Engineer: The target is a recombinase family protein from Clostridium.

Target sequence: MNLTLLTTSNTSNDLAVIYTKLSFDKTKNLKTHFEDCKKCLNYTHLKLFKIYNDDSISKDTSLYSRIEFSKLINDAKMGKFSTIIVPSIDRLTRNYNEYLNLKLLLKKLNIKLIVANLYF

Starting minibinder: MIEVYFLDKGQGTLILKIRYRGKEHVFEFEKDPDEDLEDVRSSAEEFARSLVRDIREESGEENLPVRVYYERQ

The two are predicted to dock like this:
């Protein structure tokens, strides 16, 4: 039996990451976003690998130029996790074409996207 | 008919809901620190226009009518 086959089964498939972006609303701050995403982890039985939080405050900053999101994508390409949890899609992007392109990239990488505010 | 709802949830948050043939798309838009509420509304409206265009293309019905609703929660 090949050890590699045994060790690759389900390890990254059980791992999720949380991504969020700064919000001005104190009642919807990082704590609230994280709590919503943690509920998703509990219900899906996924284990948290890493949290990526971008503090950038620029409405013109493209998704792929963000420091923490870039790290997330690099880790994804290395196969470190299988699921991304976000509080809402607008923390990723408000550009519909950028959203579609992201979905295509995640499909290519075999990574699931869960939107926490729609999960419950 | 494509139905588009903009729901003002308060505290700088707007919900976009789009319904077509029993399918519903829901998005939440939360105000960023460098925005005002009109910026958030404009972002949601542009996102909605793009999604409506995608629905028309996928359905093959370029002239599907759209009705827009503005609501406060």
């Amino acid at each position: 039996m090949n050890l590699t086959l045994l060790t690759t089964s389900n390890t990254s498939n059980d791992l999720a990451v949380i991504y969020t972006k700064l919000s001005f609303d104190k009642t919807k701050n990082l704590k609230t976003h994280f709590e919503d995403c943690k509920k998703c982890l509990n219900y899906t039985h996924l284990k948290l690998f890493k949290i990526y939080n971008d503090d950038s405050i620029s409405k013109d900053t493209s998704l792929y130029s963000r420091i923490e999101f870039s790290k997330l994508i690099n880790d994804a390409k290395m196969g470190k996790f299988s699921t991304i949890i976000v509080p809402s899609i607008d923390r990723l992007t408000r550009n519909y074409n950028e959203y579609l392109n992201l979905k295509l990239l995640l499909k290519k990488l075999n990574i699931k996207l869960i939107v926490a505010n729609l999960y419950f | 008919m494509i139905e588009v709802y903009f729901l003002d949830k308060g505290q700088g948050t707007l919900i976009l809901k789009i319904r077509y043939r029993g399918k519903e798309h829901v998005f939440e838009f939360e105000k960023d620190p460098d925005e005002d509420l009109e910026d958030v509304r404009s972002s949601a409206e542009e996102f909605a226009r793009s999604l409506v265009r995608d629905i028309r293309e996928e359905s093959g019905e370029e002239n599907l009518p759209v009705r827009v609703y503005y609501e406060r929660q």

Analyst: Every structure and every effect on binding here is computed by a prediction model, and none is measured.

Engineer: Ser43, in the binder's first helix, rests against the target's Arg94. What does Ser43 to Asp do?

Analyst: Predicted binding is stronger. Asp43 keeps that contact and adds a salt bridge to Arg94, so pairing opposite charges probably explains the gain. This mutant becomes the parent sequence.

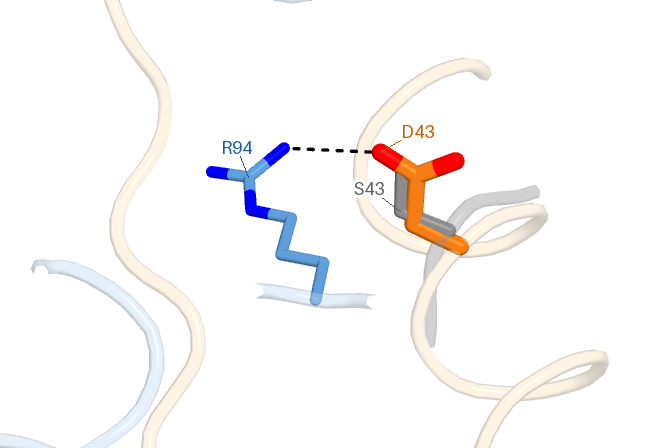
Ser43 to Asp beside the target's Arg94, with the old side chain gray, the new one orange and target residues blue. Throughout, dashed lines are the polar contacts of just the one model drawn; only those that persist from model to model count as bonds in the text.

Engineer: Binder loop residue Asp32 forms salt bridges with the target's Lys21 and Arg91, while helical Asp54 hydrogen-bonds to the target's Tyr96. What about Asp32 to Phe with Asp54 to Pro?

Analyst: The modelled interaction gets weaker. Phe32 lies against the target's Lys59, Arg91 and Arg94 without any salt bridge, and Pro54 only grazes Tyr96. Proline can also disrupt a helix. Either swap could be responsible, and neither is kept.

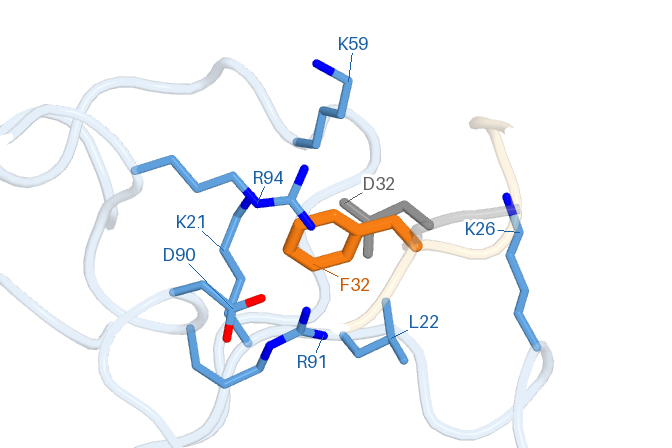
Asp32 to Phe, with target residues including Lys21, Lys59, Arg91 and Arg94.

Engineer: The binder's Ser50 also sits against the target's Tyr96. How does Ser50 to Ala fare?

Analyst: Predicted binding is about the same, so Ser50 stays. Alanine still touches the ring, suggesting that the serine hydroxyl contributes little.

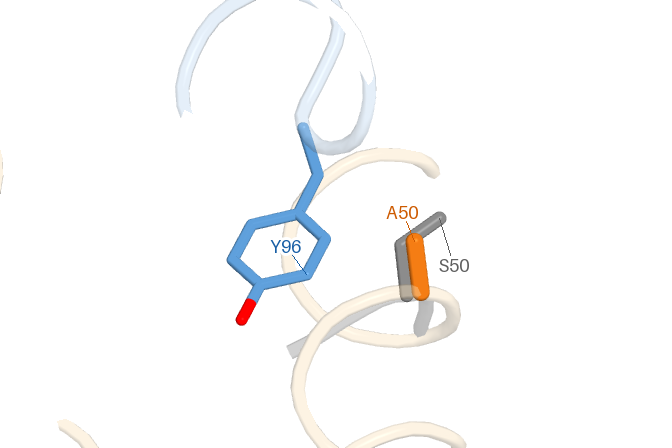
Ser50 to Ala beside the target's Tyr96.

Engineer: Glu30, in the binder's third strand, hydrogen-bonds to the target's Asn29 and His33, with backbone hydrogen bonds to Asp90, Arg91 and Arg94. What happens with Glu30 to Tyr?

Analyst: The modelled interaction gets stronger, and Tyr30 joins the parent sequence. The backbone bonds persist, while tyrosine nestles against the target's His33 and Ser88 and hydrogen-bonds to Asn117. A broad ring with a polar tip seems to suit this site.

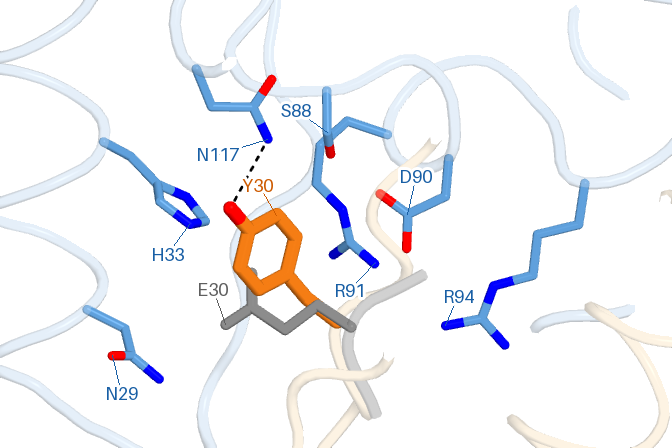
Glu30 to Tyr among target residues including Asn29, His33, Ser88 and Asn117.

Engineer: On the same strand, Phe27 contacts the target's Ile89 and Tyr99. And Phe27 to Gln?

Analyst: That mutant has weaker predicted binding and is set aside. Gln27 reaches Ile89 but loses Tyr99. A polar amide is probably a poor substitute for a ring on this hydrophobic patch.

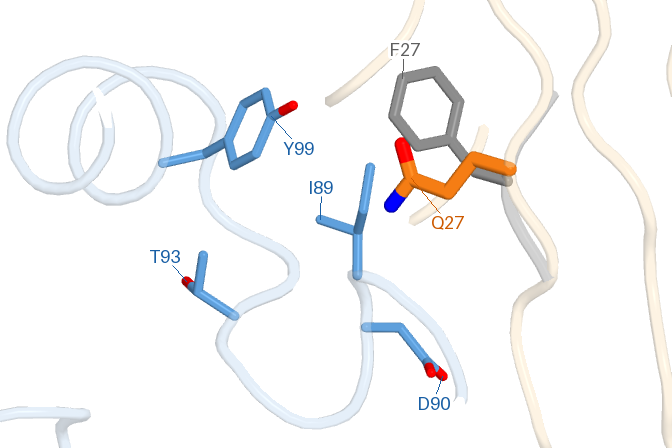
Phe27 to Gln near target residues including Ile89 and Tyr99.

Engineer: The binder's Glu28 lies against the target's Asn117 and hydrogen-bonds to it. What comes of Glu28 to Asp?

Analyst: The modelled interaction gets weaker, so Glu28 remains. Asp28 leaves Asn117, touching the target's Ser88 and Leu118 and hydrogen-bonding to the Ile89 backbone instead. The binder's Asp32 also loses its bridge to the target's Lys21. The charge is unchanged, so shorter reach may be the problem.

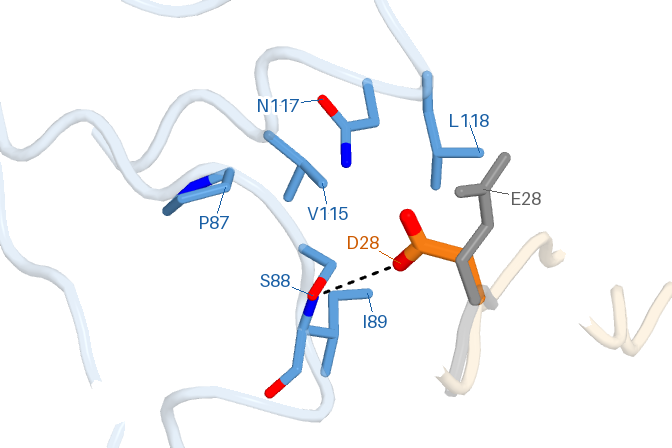
Glu28 to Asp among target residues including Ser88, Ile89, Asn117 and Leu118.

Engineer: Phe47, in the binder's first helix, lies across the target's Arg94, Asn95 and Tyr96. What does Phe47 to Tyr give?

Analyst: Weaker predicted binding, and the swap is dropped. Tyr47 touches the same residues, but other binder contacts disappear: Phe27 with Tyr99, Phe29 with Asp90, and Asp32 with Lys21. Accommodating the hydroxyl may disturb the surrounding fit.

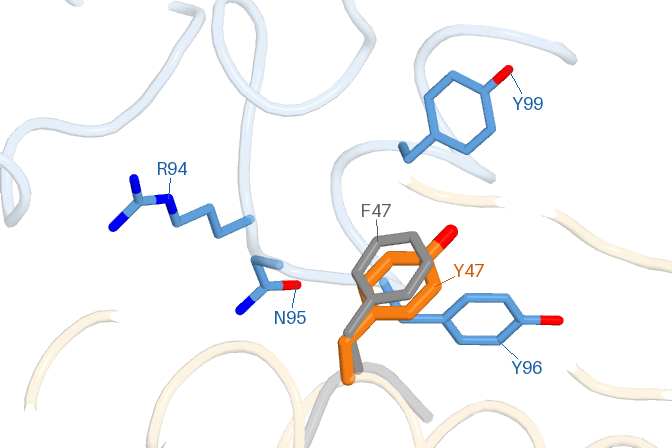
Phe47 to Tyr beside the target's Arg94, Asn95, Tyr96 and Tyr99.

Engineer: Back at the binder's Glu28, hydrogen-bonded to the target's Asn117, what about Glu28 to Arg?

Analyst: Predicted binding hardly changes, and the parent sequence stands. Arg28 rests against Asn117 without the hydrogen bond. Since reversing the charge is tolerated, reaching Asn117 may matter more than being acidic.

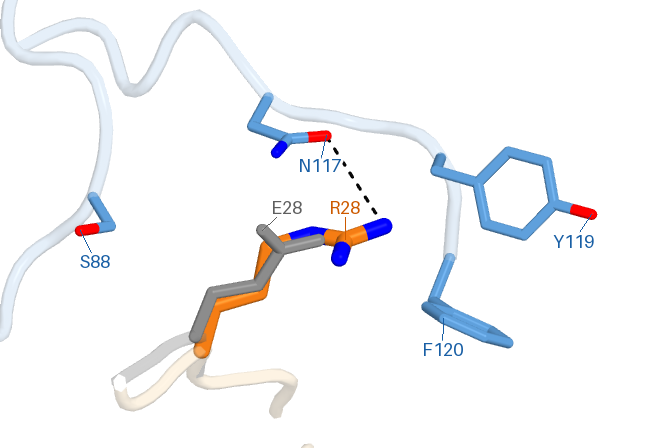
Glu28 to Arg near target residues including Ser88 and Asn117.

Engineer: And Phe47 to Gln, replacing the binder ring that covers the target's Arg94, Asn95 and Tyr96?

Analyst: The modelled interaction gets far weaker, so Phe47 stays. Gln47 merely brushes Arg94 and Tyr96, and the binder again loses Phe29's contact with Asp90 and Asp32's with Lys21. Taken with the tyrosine mutant, this suggests the site prefers a fully nonpolar ring.

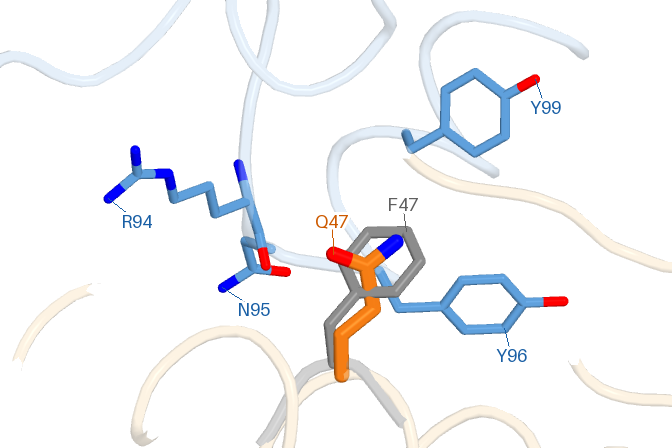
Phe47 to Gln beside the target's Arg94, Asn95, Tyr96 and Tyr99.

Engineer: The binder's Tyr30 meets the target's His33, Ser88 and Asn117, and its loop residue Glu35 forms a salt bridge with the target's Arg94. How does Tyr30 to His with Glu35 to Asp do?

Analyst: Predicted binding is much weaker, and both swaps are discarded. The binder shifts on the target, and His30 keeps only the backbone hydrogen bonds. Asp35 still pairs with Arg94 and also reaches the target's Lys59. Losing tyrosine's contacts is a plausible cause, but the two effects cannot be separated.

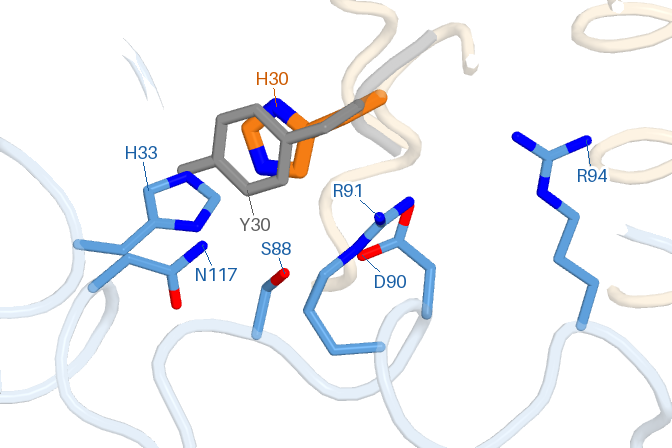
Tyr30 to His among target residues including His33, Ser88 and Asn117.

Engineer: Ile18, in the binder's second strand, has no lasting target contact, while Glu28 hydrogen-bonds to the target's Asn117. What about Ile18 to Val with Glu28 to His?

Analyst: Together they make predicted binding stronger, and both enter the parent sequence. Val18 stays out of contact, and His28 leans on Asn117 without the hydrogen bond. The contacts do not explain the gain, and neither swap can be credited alone.

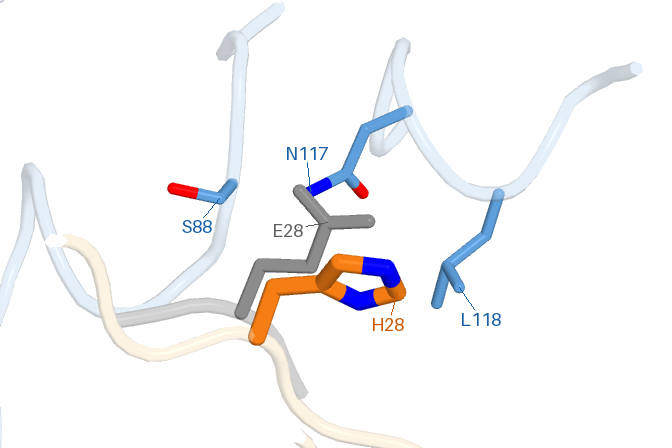
Glu28 to His near the target's Ser88, Asn117 and Leu118.

Engineer: Asp39, in the binder's first helix, only skims the target's Lys59. What follows from Asp39 to Glu?

Analyst: The modelled interaction stays about level, so Asp39 is retained. Longer Glu39 does form a salt bridge with Lys59, but a bridge to a flexible loop lysine may be worth little.

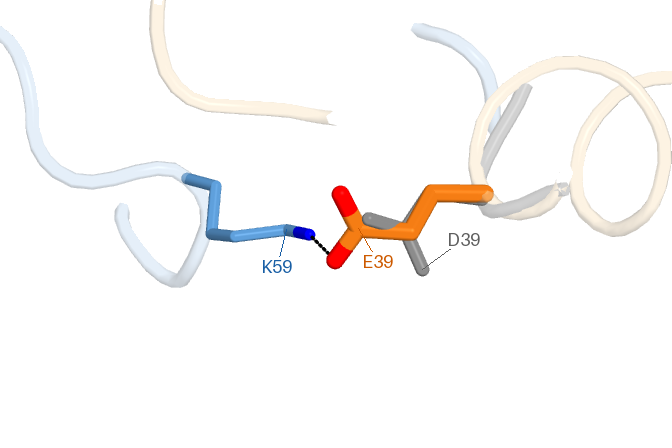
Asp39 to Glu beside the target's Lys59.

Engineer: Further along that helix, Leu51 touches the target's Tyr96. And Leu51 to Ile?

Analyst: There is no real change in predicted binding, and Leu51 stays. Ile51 also meets Tyr96, which apparently accepts either hydrophobic shape.

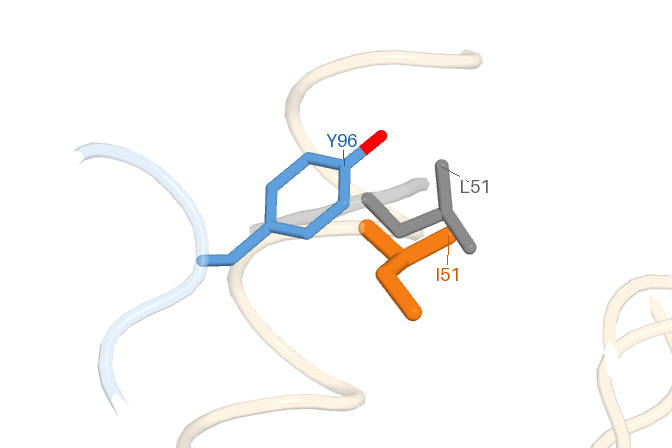
Leu51 to Ile beside the target's Tyr96.

Engineer: Glu57, in the same helix, makes no consistent target contact. What does Glu57 to Arg do?

Analyst: Predicted binding holds steady, leaving the parent sequence as it is. Arg57 makes no lasting contact either, so its charge probably matters little.

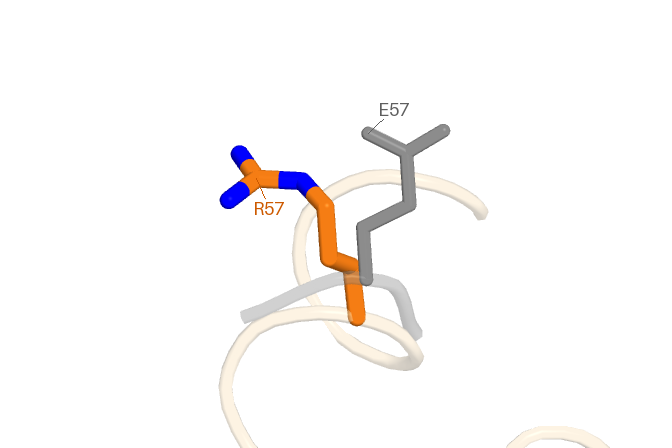
Glu57 to Arg, with no target residue close enough to be drawn.

Engineer: The binder's Tyr30 contacts the target's His33, Ser88 and Asn117, and its Asp43 pairs with the target's Arg94. What happens with Tyr30 to Glu plus Asp43 to Ser, both starting residues?

Analyst: The modelled interaction gets weaker, so Tyr30 and Asp43 remain. Glu30 keeps the backbone bonds and hydrogen-bonds to His33 but misses Ser88 and Asn117, while Ser43 touches Arg94 without a salt bridge. This agrees with the earlier single swaps, though each one's share here is unknown.

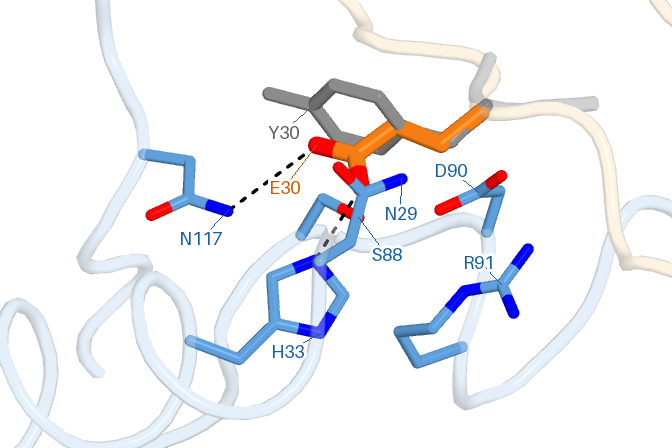
Tyr30 to Glu among target residues including Asn29, His33, Ser88 and Asn117.

Engineer: The binder's His28 rests against the target's Asn117. How about His28 to Ser?

Analyst: Predicted binding is weaker, and His28 stays. Ser28 hydrogen-bonds to Asn117 and touches the target's Leu118, so that bond alone seems insufficient. As with aspartate, the side chain may be too short to lie along Asn117.

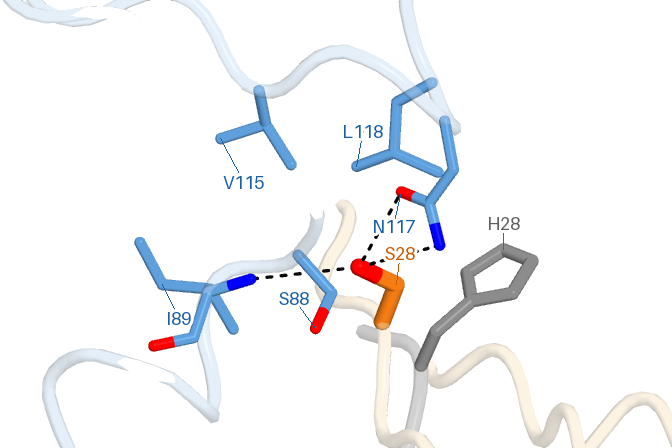
His28 to Ser among target residues including Ser88, Asn117 and Leu118.

Engineer: Which design comes out best overall?

Analyst: The one carrying Ile18 to Val, Glu28 to His, Glu30 to Tyr and Ser43 to Asp. Its predicted binding is far stronger than the starting design's, and the interface is modelled with confidence.

Final sequence: MIEVYFLDKGQGTLILKVRYRGKEHVFHFYKDPDEDLEDVRSDAEEFARSLVRDIREESGEENLPVRVYYERQ

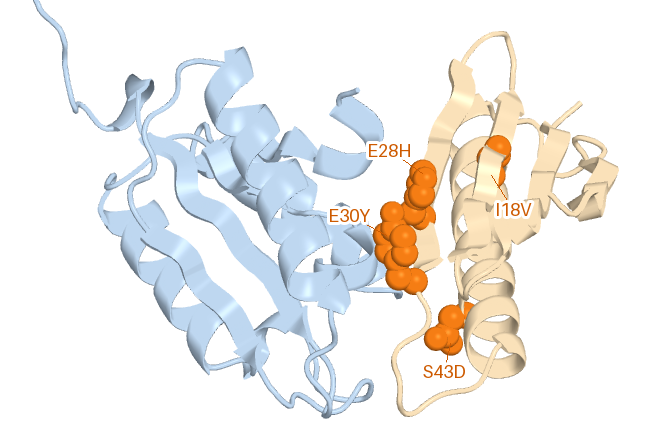
The final complex, with the target pale blue, the binder pale orange and side chains that differ from the start as orange spheres.

Engineer: What does this target want from a binder?

Analyst: The predictions favor a strand and a helix gripping the target's stretch from Ser88 to Tyr99. On the binder's strand, they favor phenylalanine at 27 against Ile89 and Tyr99, and a side chain at 28 large enough to lie against Asn117. Tyrosine at 30 reaches His33, Ser88 and Asn117 while retaining backbone bonds to Asp90, Arg91 and Arg94. On the helix, they favor aspartate at 43 for Arg94 and phenylalanine at 47 across Arg94, Asn95 and Tyr96.

The binder's Asp32 and Glu35 complement the target's basic residues, and its Asp54 bonds to Tyr96, though these were only swapped alongside other changes. Binder positions 39, 50, 51 and 57 tolerate the swaps tried. The predictions argue against glutamine at 27 or 47, an added hydroxyl at 47, and short side chains at 28.